Scientist: A binder here faces a helical surface where exposed hydrophobic side chains lie beside polar groups and arginines. How can it cover the greasy parts while satisfying the charges? The target is the carrier domain of nonribosomal peptide synthetase 7 from Aspergillus fumigatus.

Target sequence: EICSEAERELQSLWSALFDTPAEDIHANSTFHALGGDSISALNLGSMLRRRGYKIQINDILSRSTLREQAALMVQGQ

Starting nanobody: EVQLVESGGGTVQPGGSLRLSCEVSGTTLLIVEYGWDRQAPGKQRELVATINLSGKTEYADSVKGRFAISRDKDKNTVYLEMNNLKPEDTAVYYCDVDLVDLGTLEFPRSWGQGTQVTVSS

A model of the two together, with the target as the first chain:
């Protein structure tokens, strides 16, 4: 389960990014397991910065779960 | 150093069309996203459209179906085709870019001076 507003927002961004239904994306889903790569990470970074978040590309590319990336969104604010 | 030059603005009647262009020069950084924003007098600046590195587009609800963003990667140029224009589309339109500096891991954003679009009967 998705438990926070940051997690829900990121779930919707991953859904759009990977063209995957949001209900198939869980808190323990990993960026790379959904097909994420360096291009996807750059695109996600741009989406997040436009929404006011500060996340480095290395954080996106690491073996992070959705929950871990969402925690970085809150920290960077 | 980074220069964004907007063109194509002007005055049209309701129902008319315009095509905005923005050429980006003066940088070797990777352009991750092009965007168009607008600001009408007395209002906050709002996002109109974006196109990312993969070519995926997003639009504000108020312009969906009427506006189309596109780019020419060979010319570092982004376009906004605006159709079925309405008086409420009157605003200064700004292009912007999201760049990547891989050496510093920073993502600087740059934007232009804007071009006026006026829709009046």
């Amino acid at each position: 389960e998705i438990c926070s507003e940051a997690e829900r927002e990121l779930q919707s961004l991953w859904s759009a990014l990977f063209d995957t239904p949001a209900e198939d994306i869980h808190a323990n889903s990993t960026f790379h397991a959904l097909g994420g790569d360096s291009i996807s990470a750059l695109n996600l970074g741009s989406m997040l910065r436009r929404r006011g978040y500060k996340i480095q590309i290395n954080d996106i590319l690491s073996r992070s779960t959705l929950r871990e990336q969402a925690a970085l969104m809150v920290q960077g604010q | 150093e980074v220069q964004l030059v907007e063109s194509g603005g002007g005055t049209v009647q309701p129902g008319g069309s315009l095509r905005l262009s923005c050429e980006v020069s003066g940088t070797t950084l990777l352009i991750v996203e092009y965007g168009w924003d607008r600001q009408a007098p007395g209002k906050q600046r709002e996002l109109v459209a974006t196109i990312n590195l993969s070519g995926k587009t997003e639009y504000a609800d108020s312009v969906k179906g009427r506006f189309a963003i596109s780019r020419d990667k060979d010319k570092n140029t982004v376009y906004l085709e605006m159709n079925n224009l309405k008086p409420e589309d009157t605003a200064v339109y700004y292009c912007d870019v999201d760049l990547v500096d891989l050496g510093t891991l920073e993502f600087p954003r740059s934007w232009g001076q804007g071009t006026q679009v006026t829709v009046s009967s």

Colleague: Every structure and outcome here is computed, and none has been checked by experiment. Numbering runs sequentially along each chain, rather than by an antibody scheme. Initially, the nanobody's Glu33, Asp37 and Asp96 form salt bridges with target Arg50, its CDR2 loop meets target Asn43, and hydrophobic residues from all the CDRs gather around target Leu42.

Scientist: The starting design is our running best. What happens with E33Q in CDR1 and N52D in CDR2?

Colleague: Computed binding goes down. Glu33 pairs with target Arg50 and Asn52 rests against target Asn43, but the mutant cannot be placed reliably. Removing a charge that complements arginine may contribute, though neither mutation is tested alone.

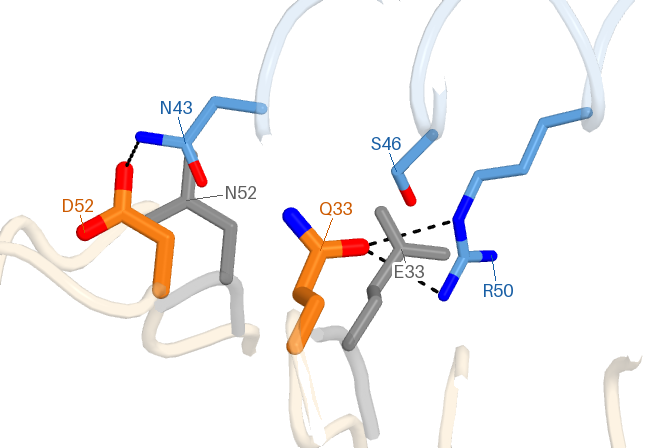
E33Q and N52D near target Asn43, Ser46 and Arg50, with old side chains gray, new ones orange and target residues blue. Each close-up shows one of several predicted models, with close polar atoms joined by dashes; the description keeps to bonds found in a majority of the models.

Scientist: What about S54N in CDR2, with D98I and F107W in CDR3?

Colleague: This mutant scores above the start and becomes the running best. Ile98 gives up aspartate's hydrogen bond to target Ser46 and salt bridge to Arg49, instead lying against both and Arg50. Trp107 keeps phenylalanine's contacts with target Leu42 and Arg49 and extends to Gly45, Ser46, Ile57 and Ile60. Broader nonpolar coverage plausibly outweighs the polar losses, which include Ser54's hydrogen bond to target Asn43 and Asp37's salt bridge.

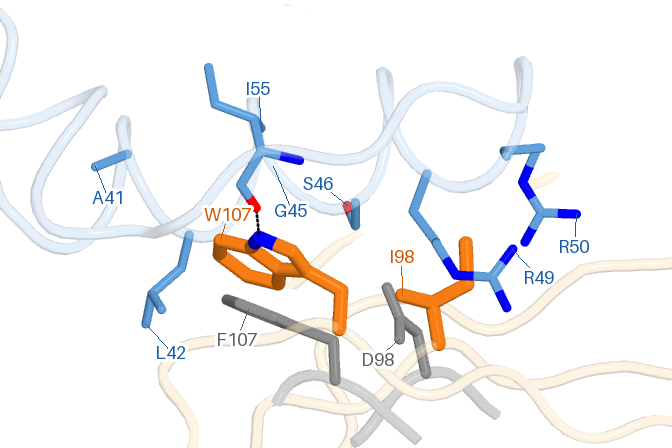
F107W and D98I beside target Leu42, Gly45, Ser46, Arg49 and Arg50.

Scientist: How do G35E in CDR1 and E106R in CDR3 fare?

Colleague: They are predicted to be severely damaging. Gly35 only grazes target Arg50, as Glu106 does target Lys54 and Gln56, and no dependable pose emerges afterward. Such faint contacts don't explain the result, though glutamate may be crowded at position 35.

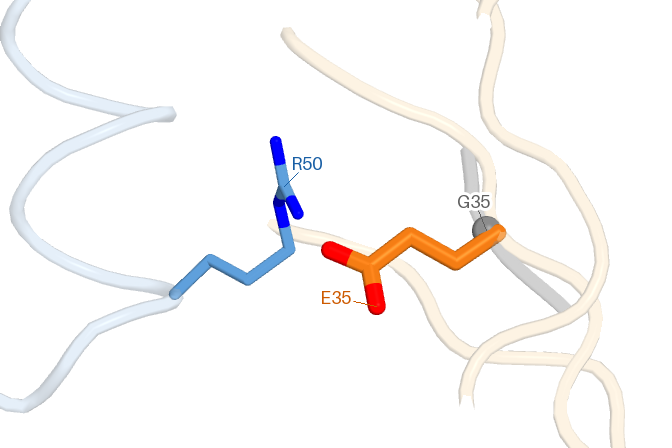
G35E near target Arg50.

Scientist: And E58N in CDR2 with V100F in CDR3?

Colleague: Computed binding goes up sharply, making this the running best. Val100 touches target Leu42, while the larger phenylalanine spans both Leu42 and Ile57, a natural match for an aromatic ring. The nanobody's Asn54 also gains a hydrogen bond to target Asn43. Position 58 has no lasting contact before or after, so Phe100 is the likelier contributor, although it isn't isolated.

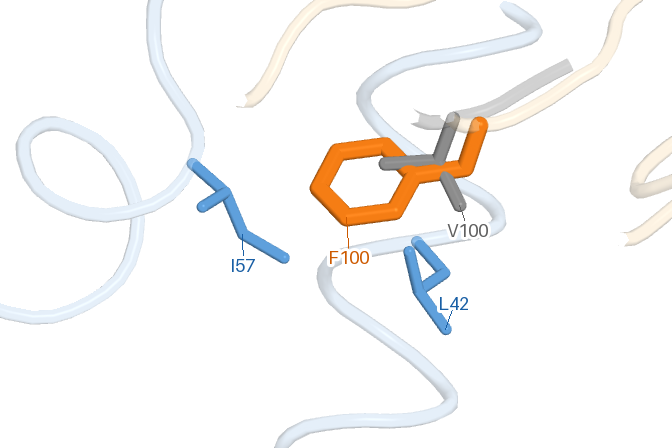
V100F beside target Leu42 and Ile57.

Scientist: Suppose we introduce G35Y, N54T and D96Y.

Colleague: That mutant is far less likely to bind, by the model, and its placement is uncertain. It removes the side chains linking Asn54 to target Asn43 and CDR3's Asp96 to target Arg50. Fitting tyrosines at both 35 and 96 around that arginine may also be difficult.

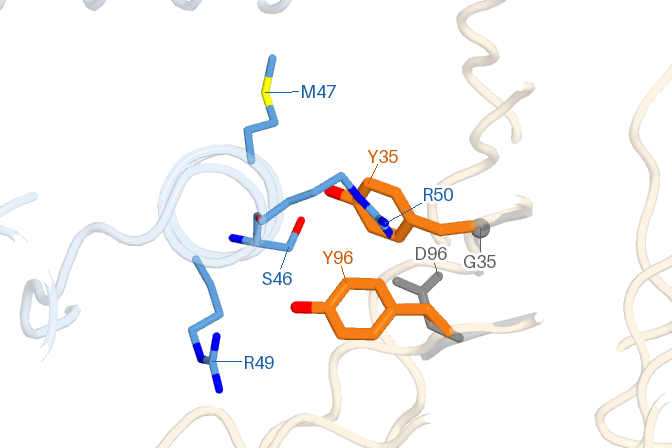
G35Y and D96Y laid onto the earlier design's pose, near target Ser46, Arg49 and Arg50.

Scientist: What do T50Y in CDR2 and I98P do?

Colleague: They are predicted to destabilize the complex greatly. Thr50 and Ile98 both lean against target Arg50, with Ile98 also covering Ser46 and Arg49. The mutant has no trustworthy pose, so I can only infer that tyrosine is too bulky or proline distorts the CDR3 backbone.

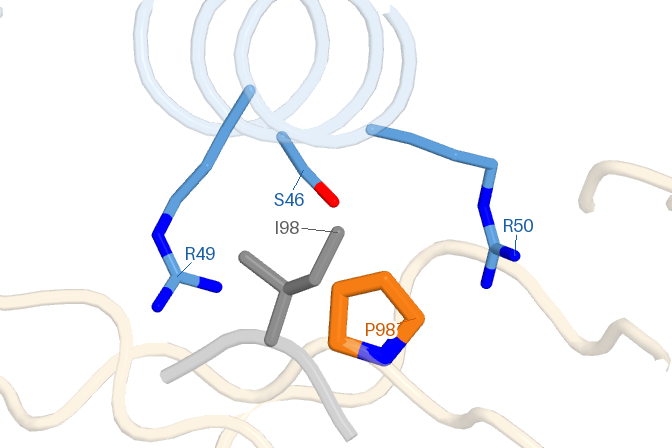
I98P near target Ser46, Arg49 and Arg50.

Scientist: Take Y34S in CDR1, N54S, and R109Q in CDR3.

Colleague: These are predicted to be tolerated, with essentially no change, so the running best stays. Position 34 skims target Arg50 either way, and Ser54 preserves the hydrogen bond to target Asn43. Arg109 lies against target Arg49 and Arg50 despite their like charge, whereas glutamine hydrogen-bonds to Arg49. Relief from repulsion may be offset by lost packing or the accompanying mutations.

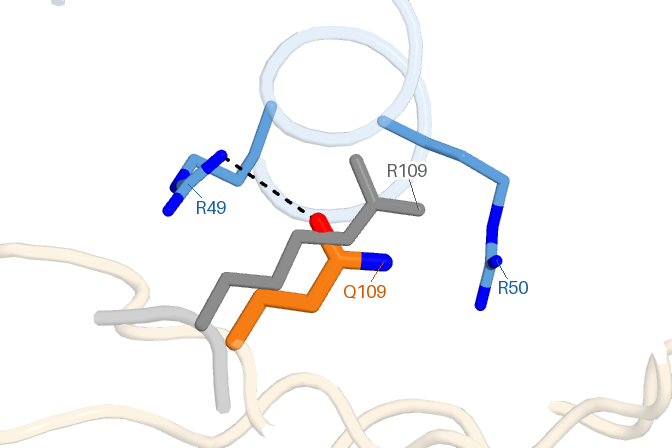
R109Q beside target Arg49 and Arg50.

Scientist: What about L53W and K56L, both in CDR2?

Colleague: The pair scores below the running best. Leu53 contacts target Leu42 and hydrogen-bonds through its backbone to Asn43, while tryptophan merely brushes Asn43. Lys56 bonds to the target's Ala16 backbone and pairs with Asp19, which leucine's side chain cannot do. The nanobody's Asn52 and Asn54 lose their hold on Asn43 too, suggesting that the loop shifts.

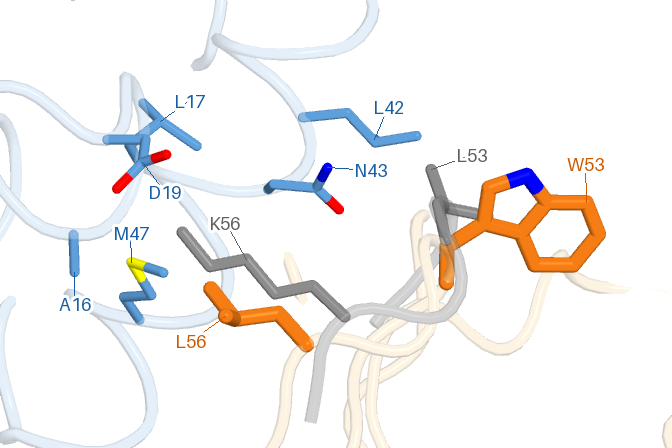
L53W and K56L near target Ala16, Asp19, Leu42 and Asn43.

Scientist: And the combination G35T, N52P and L53T?

Colleague: It is predicted to be damaging. Thr35 gains contact with target Arg50, and Thr53 hydrogen-bonds to target Asn43, but leucine's contact with target Leu42 disappears. Pro52 hardly reaches Asn43, and the nanobody's Asn54 and Lys56 lose their hydrogen bonds. The gains apparently cannot compensate for a disturbed CDR2.

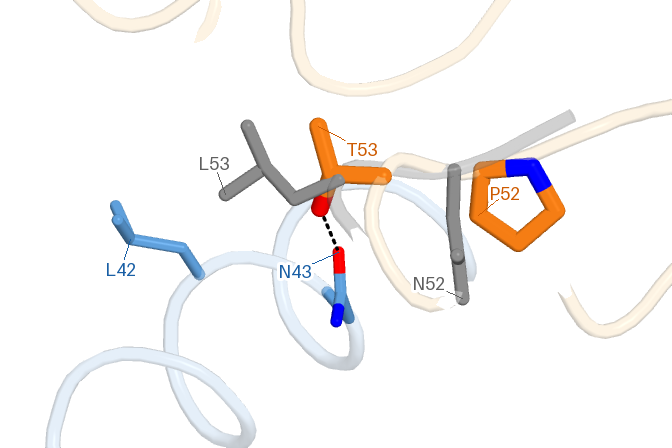
L53T and N52P beside target Leu42 and Asn43.

Scientist: How does a mutant with Y34D, K56T and E106D compare?

Colleague: Computed binding goes down. Threonine is short and uncharged, and loses Lys56's links to target Ala16 and Asp19. The new aspartates make only glancing contacts. CDR3 gains backbone hydrogen bonds to target Gln56 and Ile57, but CDR2 loses those to target Asn43, seemingly a poor exchange.

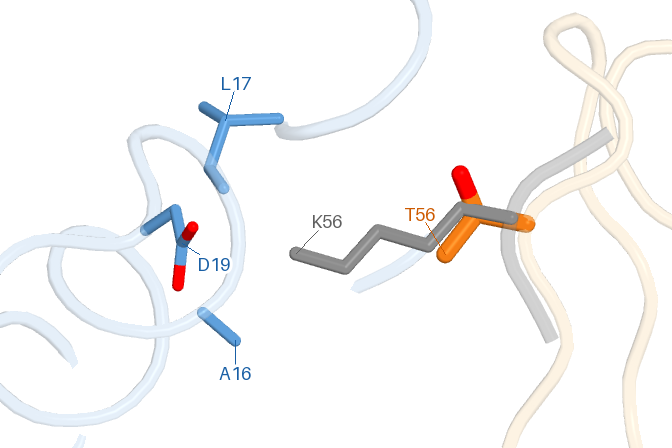
K56T near target Ala16, Leu17 and Asp19.

Scientist: What happens when V32T accompanies E33Q in CDR1?

Colleague: The mutant scores far below the running best and has no reliable pose. Threonine puts a hydroxyl where Val32 meets target Leu42 and Ser46, and glutamine removes the salt bridge to target Arg50. Both mutants containing E33Q fare poorly, which implicates that charge without proving its role.

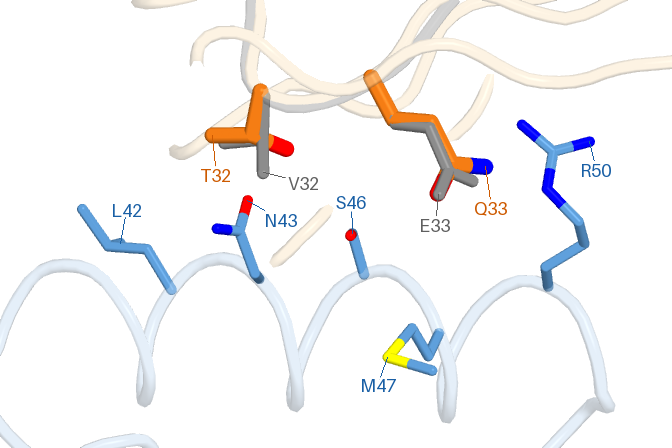
V32T and E33Q laid onto the earlier design's pose, near target Leu42, Ser46 and Arg50.

Scientist: And L30S with V32A, in the same loop?

Colleague: This pair is less likely to bind, by the model. Ser30 loses leucine's faint contact with target Leu42, while Ala32 leaves Leu42 and scarcely reaches target Ser46. CDR2 also loosens from target Asn43, even as CDR3 gains backbone bonds. Valine's bulk may help seat the neighboring loop.

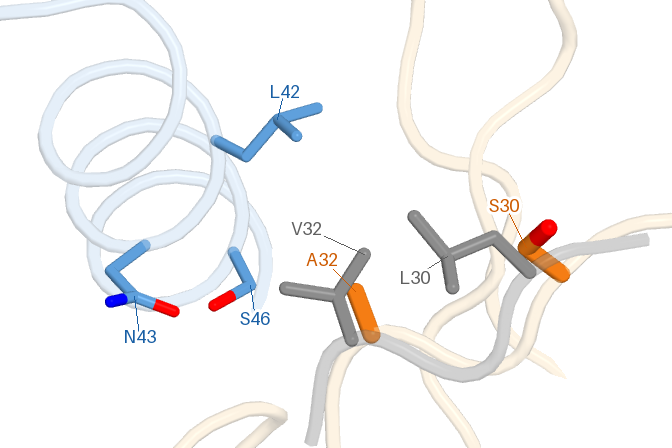
V32A and L30S near target Leu42, Asn43 and Ser46.

Scientist: What comes of L53N and R109E?

Colleague: Computed binding drops steeply. Glu109 replaces like-charge contacts with a salt bridge to target Arg50, which looks attractive. However, Asn53 abandons target Leu42 and hydrogen-bonds to Asn43, while the nanobody's Asn54 loses its own bond there. Losing leucine may outweigh the new charge pair, but the glutamate could also be at fault.

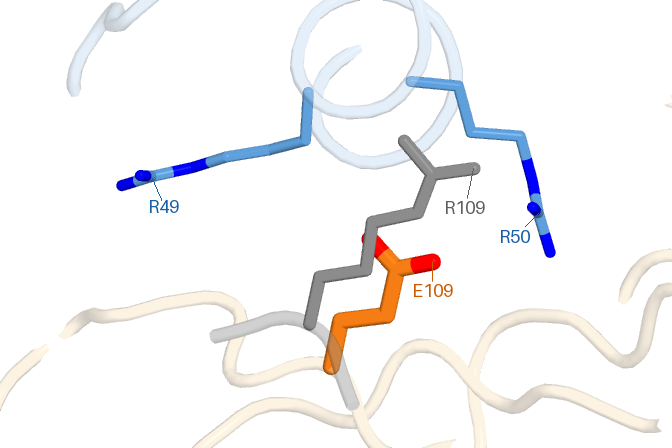
R109E beside target Arg49 and Arg50.

Scientist: Consider N54L together with I98V.

Colleague: They are predicted to destabilize the complex. Leu54 trades the hydrogen bond to target Asn43 for contact with target Ile39. Valine, a carbon shorter than isoleucine, still meets target Ser46 and Arg49 but misses Arg50. The nanobody's Val32 also slips off target Leu42, suggesting a looser fit overall.

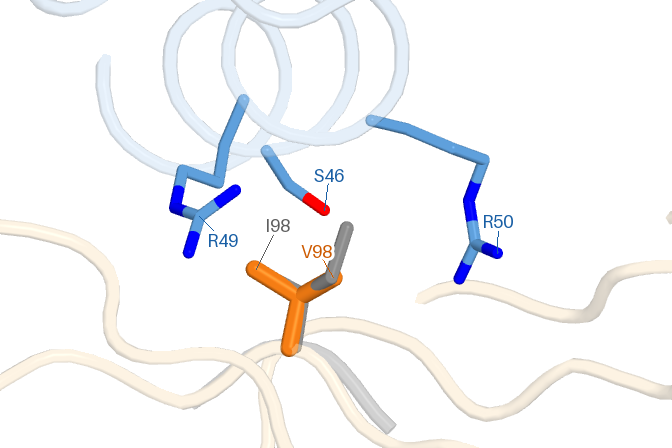
I98V beside target Ser46, Arg49 and Arg50.

Scientist: How about T50E, K56V and W107Y?

Colleague: That mutant scores below the running best. Glu50 adds salt bridges to target Arg50 and Arg51, and Tyr107 retains much of tryptophan's footprint but misses target Ile57. Val56 loses lysine's bonds to target Ala16 and Asp19, and the nanobody's Leu53 and Asn54 lose their grip. Again, added charge pairing does not appear to cover losses elsewhere.

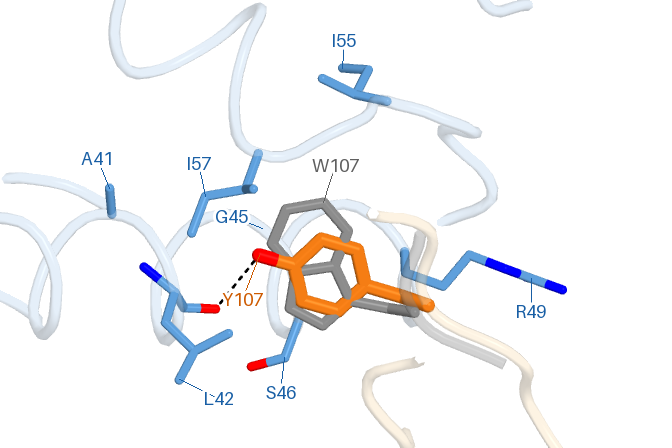
W107Y near target Leu42, Gly45, Ser46, Arg49 and Ile57.

Scientist: What do P108S and R109Q do together in CDR3?

Colleague: They are predicted to be advantageous, and this mutant becomes the running best. Gln109 removes a positive charge beside target Arg49 and Arg50, touching them only lightly. Ser108 grazes Arg49, where proline has no stable contact. Thr50 and Ile98 of the nanobody lose some packing, so reduced repulsion or a freer backbone may explain the gain. R109Q also appears in the earlier neutral mutant, so it cannot simply take the credit.

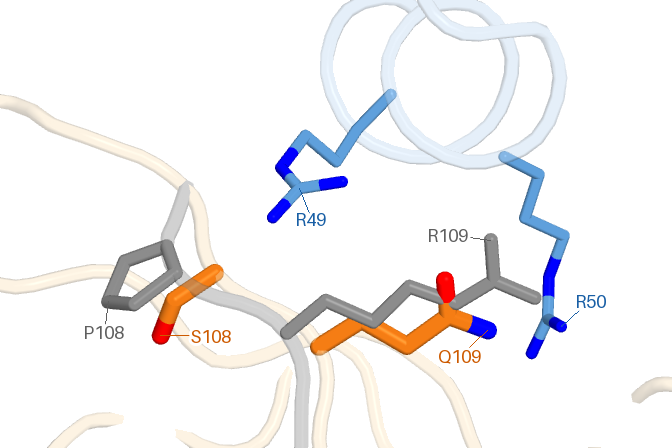
R109Q and P108S near target Arg49 and Arg50.

Scientist: And L29K, G55D and G103R, one in each CDR?

Colleague: Computed binding is essentially unchanged, and the running best stands. None of these positions keeps contact with the target before or after, which probably explains why they accept charges. The nanobody's Thr50 regains contact with target Arg50, without evident benefit.

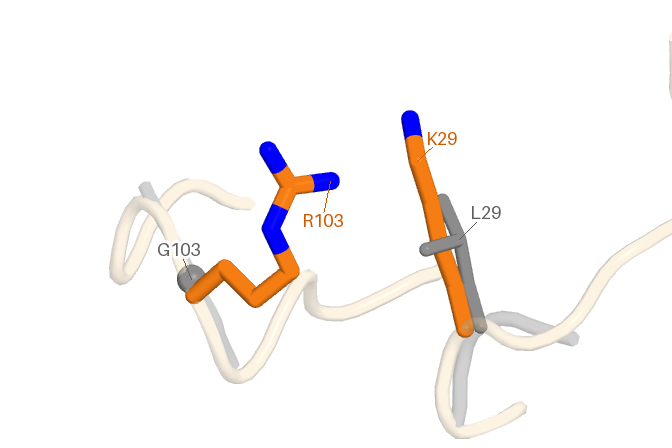
L29K and G103R, with no target residue close enough to draw.

Scientist: What is the effect of V32I, E33Y and F100I?

Colleague: The set is predicted to be highly damaging, leaving the pose unresolved. It enlarges Val32 beside target Leu42, removes Glu33's bonds to target Ser46 and Arg50, and takes away the ring spanning target Leu42 and Ile57. Any of these could matter.

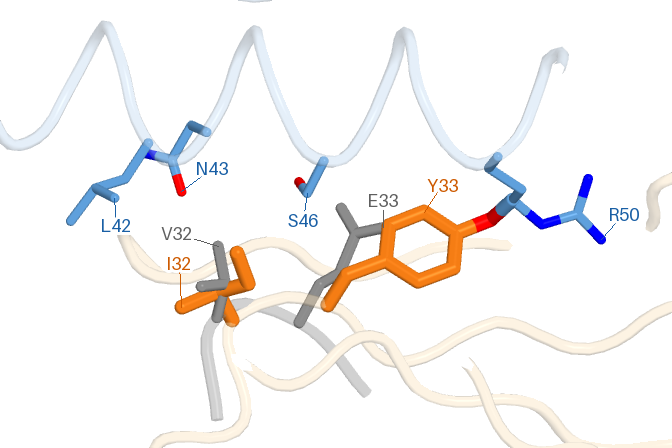
V32I and E33Y near target Leu42, Ser46 and Arg50.

Scientist: How do G35L, N52R and L53I fare?

Colleague: By the model, this mutant is much less likely to bind. Leu35 gains contact with target Arg50, and Arg52 still meets target Asn43. Yet Ile53 loses leucine's snug contact with target Ile39 and Leu42 and its backbone bond to Asn43, while the nanobody's Asn54 bond also goes. Branching nearer the backbone may fit poorly, though the larger residues at 35 and 52 could be responsible.

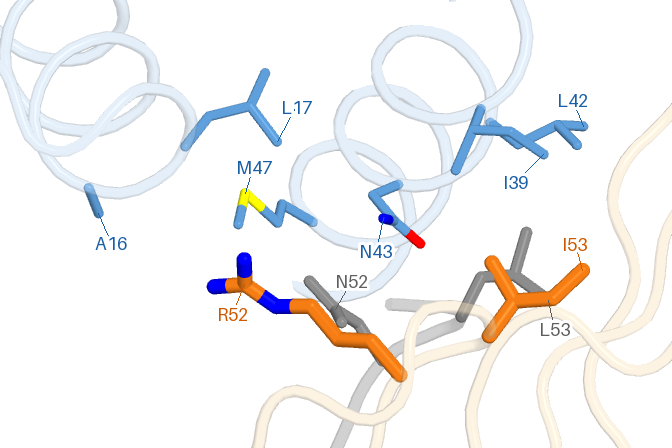
L53I and N52R near target Ile39, Leu42 and Asn43.

Scientist: Which design is best overall?

Colleague: The one carrying S54N, D98I, F107W, E58N, V100F, P108S and R109Q. It scores far above the start, with a confidently predicted interface.

Final nanobody: EVQLVESGGGTVQPGGSLRLSCEVSGTTLLIVEYGWDRQAPGKQRELVATINLNGKTNYADSVKGRFAISRDKDKNTVYLEMNNLKPEDTAVYYCDVILFDLGTLEWSQSWGQGTQVTVSS

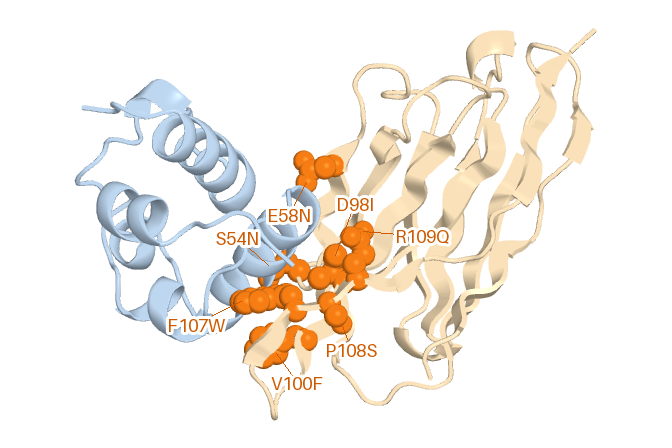
The final complex, with the target pale blue, the binder pale orange and side chains that differ from the start as orange spheres.

Scientist: So what does this target want from a binder?

Colleague: The predictions favor close hydrophobic coverage around target Leu42: valine at nanobody position 32, leucine at 53, and large aromatics at 100 and 107 that also reach target Ile57. Isoleucine at 98 extends that coverage across target Ser46 and Arg50.

Around this core, they favor acidic nanobody residues at 33 and 96 for target Arg50, asparagine at 52 and a small hydrogen-bonding residue at 54 for target Asn43, and lysine at 56 for target Ala16 and Asp19. Neutral glutamine at 109 is favored in company with Ser108.

They argue against enlarging the nanobody's Gly35, putting proline at 52 or 98, or gaining salt bridges at the expense of CDR2's fit. Because the mutations come in groups, these preferences remain inferences, strongest where several mutants agree.